# Reading a Binder Interface, One Edit at a Time

## The starting design and how it sits

The target is a PsbP C-terminal domain-containing protein from Myxococcia. The binder is a small helical protein of 71 residues.

Target sequence: MVSYRPTLLFTLKRTLRRVSIACLMLSMMWGLLGCTRKGLDGNWVYHKGPLEYKIGQVNRDWRKVKFTQNDIAFYNSQYKAIVQINATCRKDYEDTTLKNLTDHLIYGFRDRKFIIQEKRKIDRRDALYTELKATLDGVSVQAALLVIKKNECIFDFAYITRPWNFKRGINTFHRVIYGFQVFRS
Starting binder sequence: MSLEEALEDYKEYFPEEFVPEIKEAMRGLYYEGDTGGLDALRRRLAEKDPEYAEAFEDLRGLIERLRREAQ

Predicted starting complex, target first:
Amino acid sequence: MVSYRPTLLFTLKRTLRRVSIACLMLSMMWGLLGCTRKGLDGNWVYHKGPLEYKIGQVNRDWRKVKFTQNDIAFYNSQYKAIVQINATCRKDYEDTTLKNLTDHLIYGFRDRKFIIQEKRKIDRRDALYTELKATLDGVSVQAALLVIKKNECIFDFAYITRPWNFKRGINTFHRVIYGFQVFRS
Amino acid sequence: MSLEEALEDYKEYFPEEFVPEIKEAMRGLYYEGDTGGLDALRRRLAEKDPEYAEAFEDLRGLIERLRREAQ
Repeated sequence: MVSYRPTLLFTLKRTLRRVSIACLMLSMMWGLLGCTRKGLDGNWVYHKGPLEYKIGQVNRDWRKVKFTQNDIAFYNSQYKAIVQINATCRKDYEDTTLKNLTDHLIYGFRDRKFIIQEKRKIDRRDALYTELKATLDGVSVQAALLVIKKNECIFDFAYITRPWNFKRGINTFHRVIYGFQVFRS
Repeated sequence: MSLEEALEDYKEYFPEEFVPEIKEAMRGLYYEGDTGGLDALRRRLAEKDPEYAEAFEDLRGLIERLRREAQ
């Protein structure tokens, strides 16, 4: 059975509910124990079976964290900000619009206020860039998203934080998404 | 990031009547390391809305980092 593409609500619920001071320290220990051969390499290329894709770099203020529902995640404790990336490779997503994929990704976000939603070119493909404010489980959030289809895969990029911290990490998110390249799939 | 840029970025996340007092408190923290009255101000903000207190603590942490980097 093929796993469905996870929504931001699902991954964020696990992150937000597990992201206390104690849980962050414990998750860093689990990350060390969970080292595998696939993952993000020193050239910022992620390896996942036949799929290889590059992202733009983050600086040392961002710590790599491991969540079960994404390929790559970074946390910045100074801004309480998350950057997460996931790829889902399935042919049956070819007919789904970038807008519908974005709407699915933000399922469970309430009180949505879209600030920006526009097409962008990334890695020579059309992508949908979105910024919005919302409520997630009673908590005010502000997010930036990029959804892009390439080589029969959907790539989801998300930057999520509290609204008052949004400006502090947005440039890092822009570097991550504009460094995106797919090498193999 | 400068002190004044941080204050301007955060001001919209507080009630208007609190903004001048918050700015003065953060300037005192930044230039003089003065922490007097910060906990009382946070508690007054929390009485209005817990999110105001959270934004205040995030701003305080940012100002403390800016102060350390300036020294």

Structures and binding effects alike are computed here: they are a prediction model's reasonable guesses, not measurements, and whether any design really binds is unknown.

In the predicted complex, the binder lays helix 1 and helix 4 against a target surface rich in positive charge. The target's W164 sits at the centre. From helix 1, the binder's Y10 and Y13 pack against it, and D9 forms a salt bridge with the target's K167. From helix 4, E51, E54, A55 and D58 also pack on W164, while the three acids among them pair with the target's K80 or R162. Further along helix 4, L62 and R65 lie near the target's R168.

Each variant below is compared with the current lead, the best design so far. An edit is carried forward only if its variant becomes the new lead.

## Helix 4 beside K80, R162 and W164

What's the effect of Y10F/E54R/R65Q on binding to the target? In the starting design, the binder's Y10 packs on the target's W164 and hydrogen-bonds to N165. E54 forms salt bridges with K80 and R162 and packs on W164. R65 packs on Q78, with its positive charge close to that of R168.

Prediction: Negative. Binding is expected to be plainly weaker, and the lead stays as it was. F10 keeps W164 but loses the N165 hydrogen bond, and R54 only grazes R162 and W164. Q65 does gain a hydrogen bond to R168, and the binder's E12 a salt bridge with K133, but E51 loses its hydrogen bonds to S140 and its packing on W164. A likely contributor is the positive charge of R54 facing a positive patch, though three edits came together.

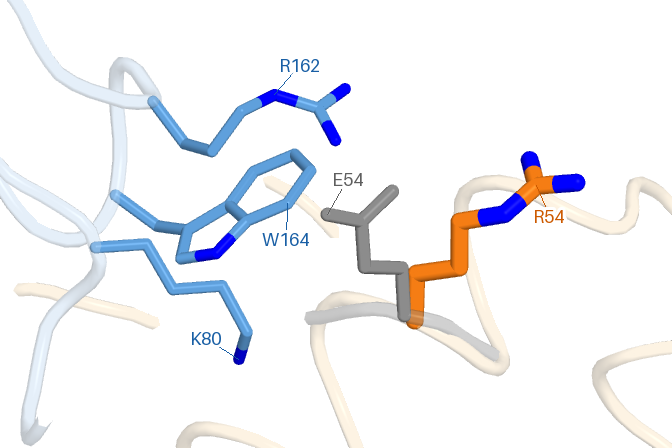
Close-up of E54R, with the old side chain in gray, the new one in orange and the target's K80, R162 and W164 in blue. Dashes in these pictures mark polar contacts in a single prediction; the text follows the consensus of the predictions, so the two can differ.

Give a verdict on E54Y: tighter, looser, or same binding? This is a single edit to the same helix 4 glutamate, which pairs with the target's K80 and R162 and packs on W164.

Prediction: Looser, and by a large margin; the lead does not change. The model no longer places the binder with confidence, so no new contacts can be read. Tyrosine could offer W164 an aromatic ring, but it has no negative charge for K80 and R162, which is the probable reason.

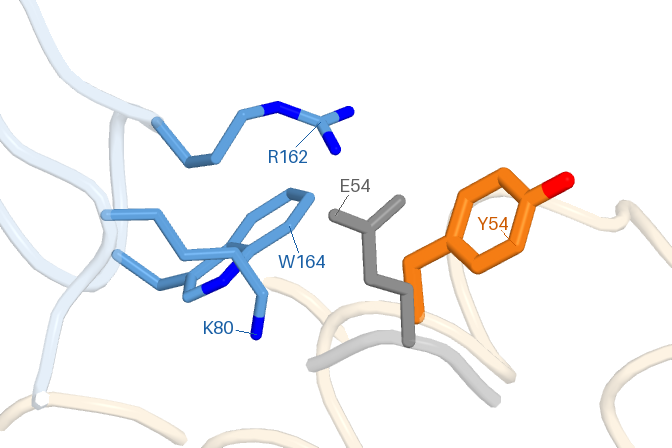
Close-up of E54Y, with the target's K80, R162 and W164.

Real talk, is E12A/Y13N/E51Q bad news for binding? On helix 1, the binder's E12 makes only slight contact with the target's K133, while Y13 packs on P163 and W164. On helix 4, E51 hydrogen-bonds to S140, including its backbone, forms a salt bridge with R162 and packs on W164.

Prediction: Yes, binding suffers badly, and the lead is kept. The modelled complex is too uncertain to show what the new residues touch. The variant gives up an aromatic ring at 13 and a negative charge at 51, either of which could plausibly hurt; the trio cannot say which matters more.

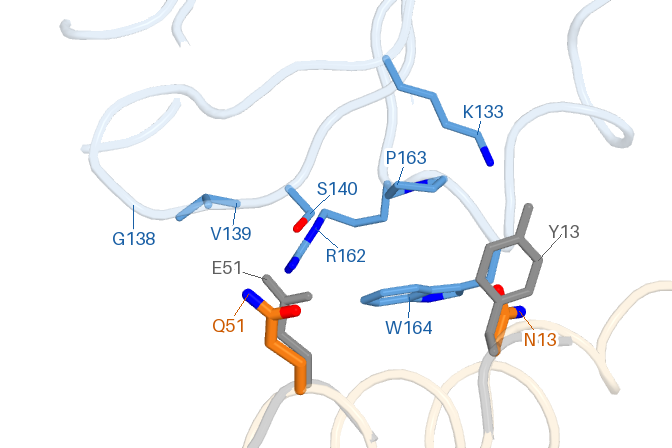
Close-up of E51Q and Y13N laid onto the earlier design's pose, with the target's K133, G138, V139, S140, R162, P163 and W164.

Does E54M render the binder less effective at binding the target? The edit returns to E54, whose salt bridges with the target's K80 and R162 are still in place in the lead, along with its packing on W164.

Prediction: Yes, much less effective, so E54 stays. Again the model settles on no dependable arrangement. Methionine is close to glutamate in size but uncharged, which suggests that the charge, more than the bulk, is what counts here.

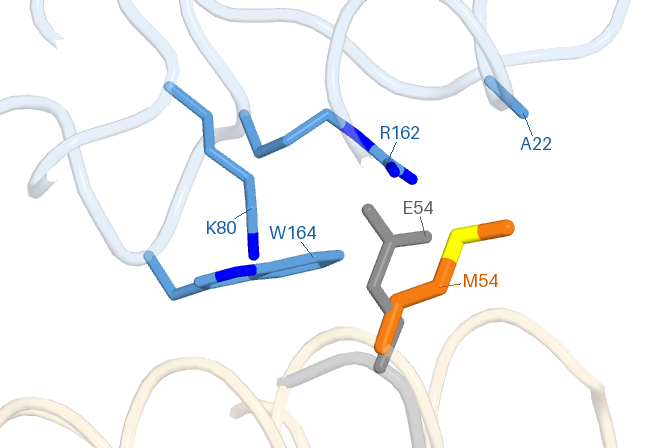
Close-up of E54M, with the target's A22, K80, R162 and W164.

Is it true that E54Q/L62A would leave binding to the target unaffected? E54 has the contacts just described. L62, two turns further along helix 4, packs on the target's R168.

Prediction: No, binding would drop sharply, and neither edit is kept. No trustworthy contacts emerge for Q54 or A62. Glutamine is nearly glutamate's shape without the charge, and alanine leaves far less surface for R168 to rest on. Both losses may contribute, and this variant does not separate them.

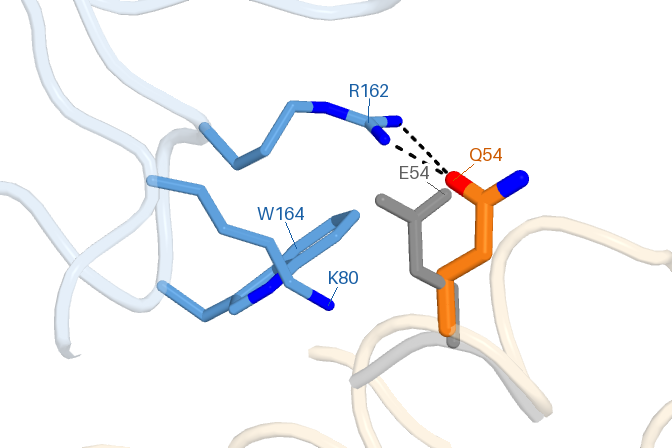
Close-up of E54Q, with the target's K80, R162 and W164.

## Helix 1 beside P163, W164 and K167

Is Y13L/R65A likely to make the binder stickier toward the target? The binder's Y13 packs on the target's P163 and W164 from helix 1. R65, on helix 4, packs on Q78 and sits near the like-charged R168.

Prediction: No, likely much less sticky; the lead holds. The contacts of L13 and A65 cannot be read from so uncertain a model. Leucine is greasy but not aromatic, so losing the ring beside W164 is a reasonable suspect, with the loss of R65 as a possible partner.

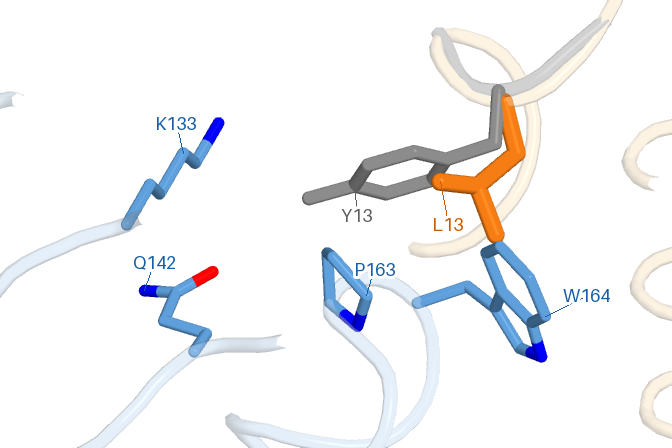
Close-up of Y13L laid onto the earlier design's pose, with the target's K133, Q142, P163 and W164.

What's the effect of P50A on binding to the target? The binder's P50 is in helix 4, next to E51, but has no steady contact with the target.

Prediction: Neutral. Binding is expected to be about the same, and the lead keeps its proline. A50 has no steady target contact either, which fits the small effect.

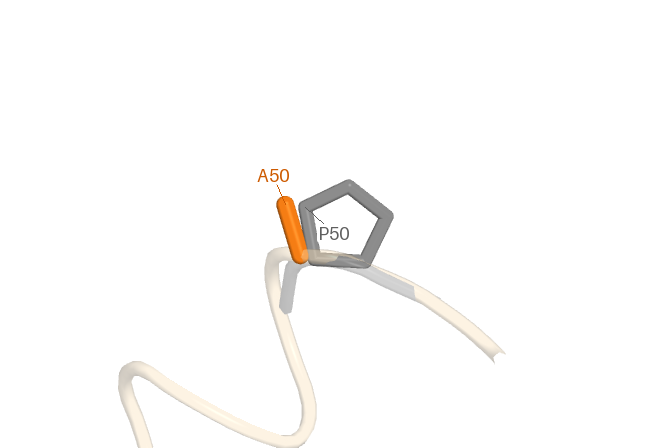
Close-up of P50A, with no target residue close enough to be drawn.

Give a verdict on D9M: tighter, looser, or same binding? The binder's D9, on helix 1, forms a salt bridge with the target's K167.

Prediction: Tighter. The gain is a plain one, and D9M is carried forward in a new lead. M9 trades the salt bridge for packing on K167. Elsewhere, Y13's side chain gains a hydrogen bond to the backbone of P163, while R65 no longer packs on Q78. Perhaps the long, greasy methionine covers the carbon chain of K167 well enough to repay the lost charge pair.

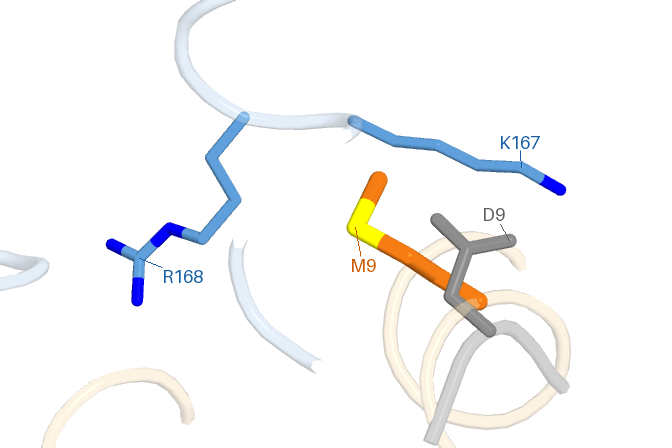
Close-up of D9M, with the target's K167 and R168.

Real talk, is Y10F/Y13E bad news for binding? In the current lead, the binder's Y10 packs on the target's W164 and R168 and hydrogen-bonds to N165 and R168. Y13 packs on P163 and W164 and hydrogen-bonds to the backbone of P163.

Prediction: Yes, binding suffers heavily, and both tyrosines stay. The model offers no reliable new contacts. F10 lacks the hydroxyl that tyrosine can use for hydrogen bonds, and E13 swaps an aromatic ring for a charge. Either could be to blame, and the pair leaves that open.

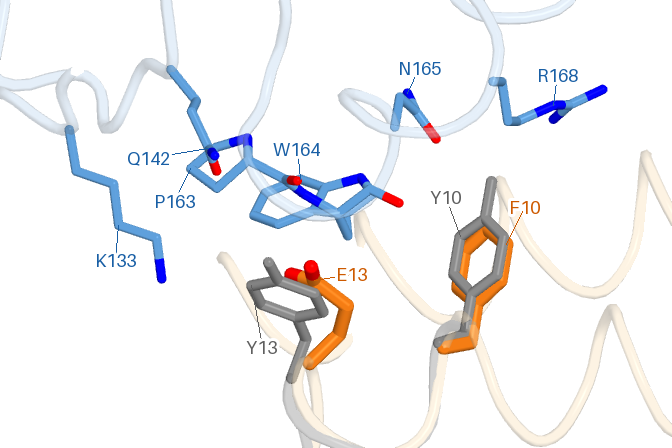
Close-up of Y13E and Y10F laid onto the earlier design's pose, with the target's K133, Q142, P163, W164, N165 and R168.

## The far end of helix 4 and the outlying positions

Does R65K render the binder less effective at binding the target? In the lead, the binder's R65 hydrogen-bonds to the target's Q78, with its positive charge still close to that of R168.

Prediction: No, more effective. The improvement is plain, and K65 joins the lead. Yet K65 touches Q78 only lightly, so the visible contacts do not account for the gain. Less crowding of like charges near R168 is one possible explanation.

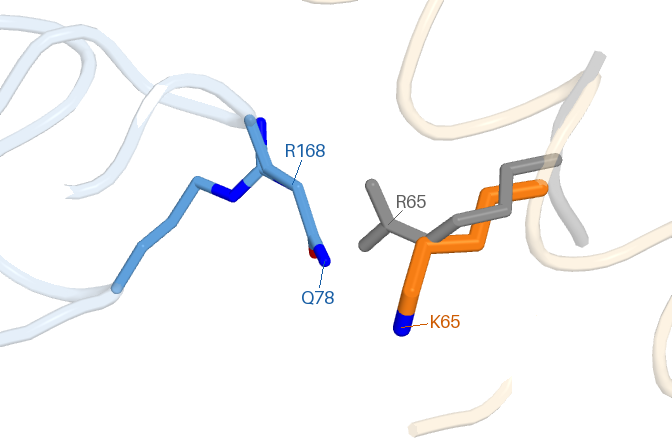
Close-up of R65K, with the target's Q78 and R168.

Is it true that K11A/E21Q/G61D would leave binding to the target unaffected? The binder's K11 is on helix 1, E21 on helix 2 and G61 on helix 4. None has a steady contact with the target.

Prediction: No, binding would rise. The variant is plainly better and becomes the lead with all three edits. The new residues do not reach the target either, though M9 now packs on R168 as well as K167. The contacts alone don't explain the result; the trio makes the binder slightly more negative overall, which may suit a positive surface.

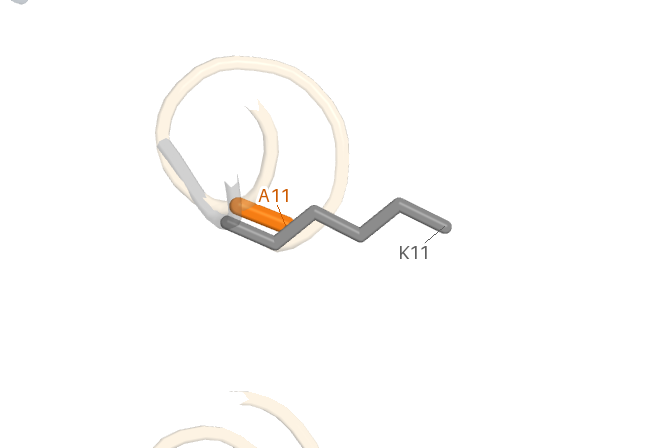
Close-up of K11A, with no target residue close enough to be drawn.

## Both helices around W164 and R168

Is Y13K/E54W/L62Y likely to make the binder stickier toward the target? The binder's Y13 packs on the target's P163 and W164. E54 pairs with K80 and R162 and packs on W164, and L62 packs on R168.

Prediction: No, likely far less sticky, and the lead is unchanged. No confident set of new contacts appears. K13 brings positive charge in place of a ring, and W54 brings a ring in place of negative charge, so each may undo what its position supplies. The part played by Y62 is unclear.

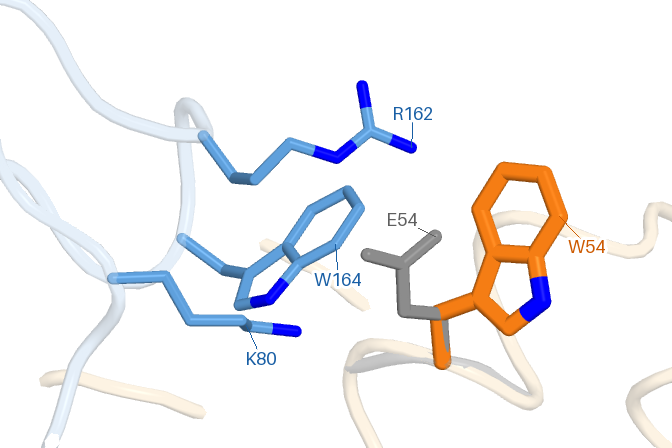
Close-up of E54W laid onto the earlier design's pose, with the target's K80, R162 and W164.

What's the effect of E51K on binding to the target? The binder's E51 hydrogen-bonds to the target's S140, including its backbone, forms a salt bridge with R162 and packs on W164.

Prediction: Negative. The loss is plain, and E51 stays. K51 still packs on W164 but gives up S140 and R162, and M9 loses its packing on R168. The likely reason is charge: lysine cannot pair with the positive R162.

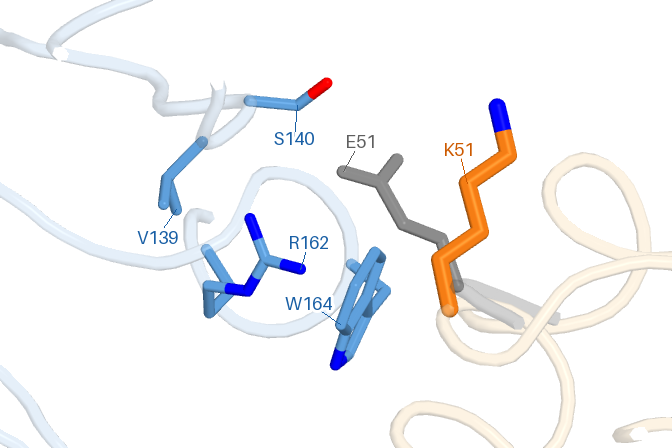
Close-up of E51K, with the target's V139, S140, R162 and W164.

Give a verdict on E51D/L62F: tighter, looser, or same binding? E51 has the contacts just listed, and the binder's L62 packs on the target's R168.

Prediction: Tighter, by a plain margin, and both edits enter the new lead. D51 loses the hydrogen bonds to S140 but keeps the salt bridge with R162 and the packing on W164. F62 still packs on R168, and its broader aromatic surface may help there. How much each edit contributes is not settled.

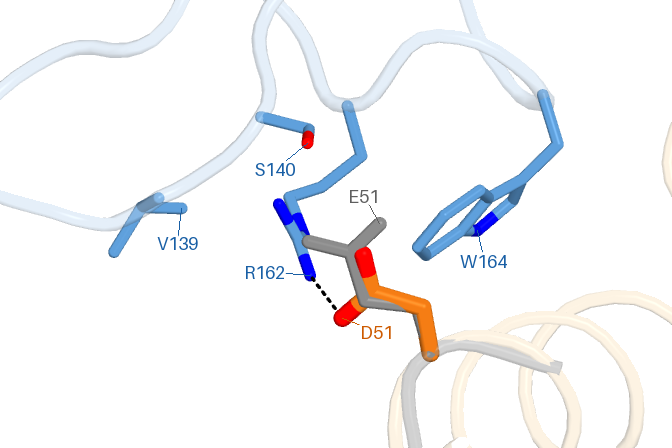
Close-up of E51D, with the target's V139, S140, R162 and W164.

Real talk, is E54L/A55E/F62Y bad news for binding? The binder's E54 pairs with the target's K80 and R162 and packs on W164. Its neighbour A55 also packs on W164, and F62 packs on R168.

Prediction: Yes, binding suffers severely, and none of the three is kept. The model finds no firm placement for the new side chains. L54 removes the negative charge once more, which is a likely cause, while E55 puts a larger, charged group where a small one met W164.

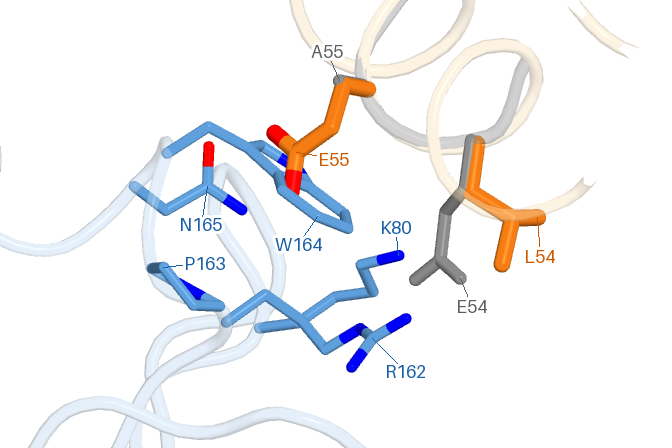
Close-up of E54L and A55E laid onto the earlier design's pose, with the target's K80, R162, P163, W164 and N165.

The best design overall is therefore the lead set by E51D/L62F, which also carries D9M, R65K and K11A/E21Q/G61D. Its binding is predicted to be far better than the starting design's, and its modelled interface is a confident one.

Final binder sequence: MSLEEALEMYAEYFPEEFVPQIKEAMRGLYYEGDTGGLDALRRRLAEKDPDYAEAFEDLRDFIEKLRREAQ

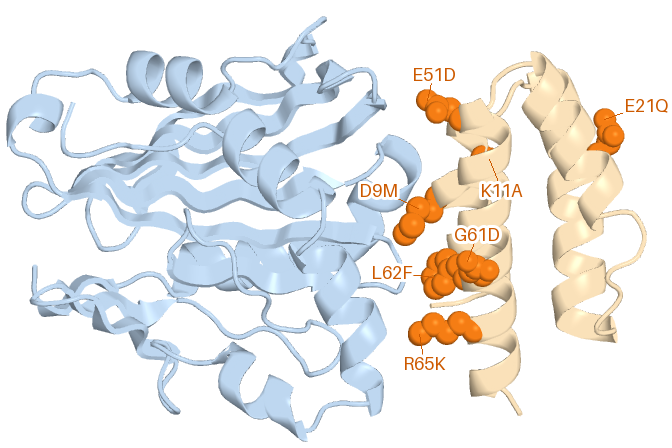
The whole final complex, with the target in pale blue, the binder in pale orange and the side chains that differ from the start as orange spheres.

## What this target wants from a binder

The predictions favor a binder that surrounds the target's W164 and answers the positive charges around it.

Position 54 gives the clearest lesson: keep glutamate, facing K80 and R162. Tyrosine and methionine each fail there alone, and every other replacement, charged, polar or greasy, came in a losing combination. Position 51 also favors a negative charge. Aspartate is accepted in a winning pair, while lysine alone weakens binding. D58, never varied, keeps its contacts with K80, W164 and N165 in the final model.

On helix 1, tyrosine looks best at 13, beside P163 and W164, and probably at 10, where it can also hydrogen-bond. Every change at either position came with others, so this is strong suspicion rather than proof. Position 9 favors methionine over aspartate, a reminder that a salt bridge is not always the best use of a site near a lysine.

Near R168, phenylalanine at 62 and lysine at 65 belong to the best design. Only the lysine was tested alone. Small A55 is best left beside W164, though its one replacement was also tried in company.

What to avoid is positive charge at 51 or 54, and the loss of the rings at 10 and 13. Positions away from the target deserve a look too: P50A changes little, but K11A/E21Q/G61D helps as a set for reasons the contacts do not show.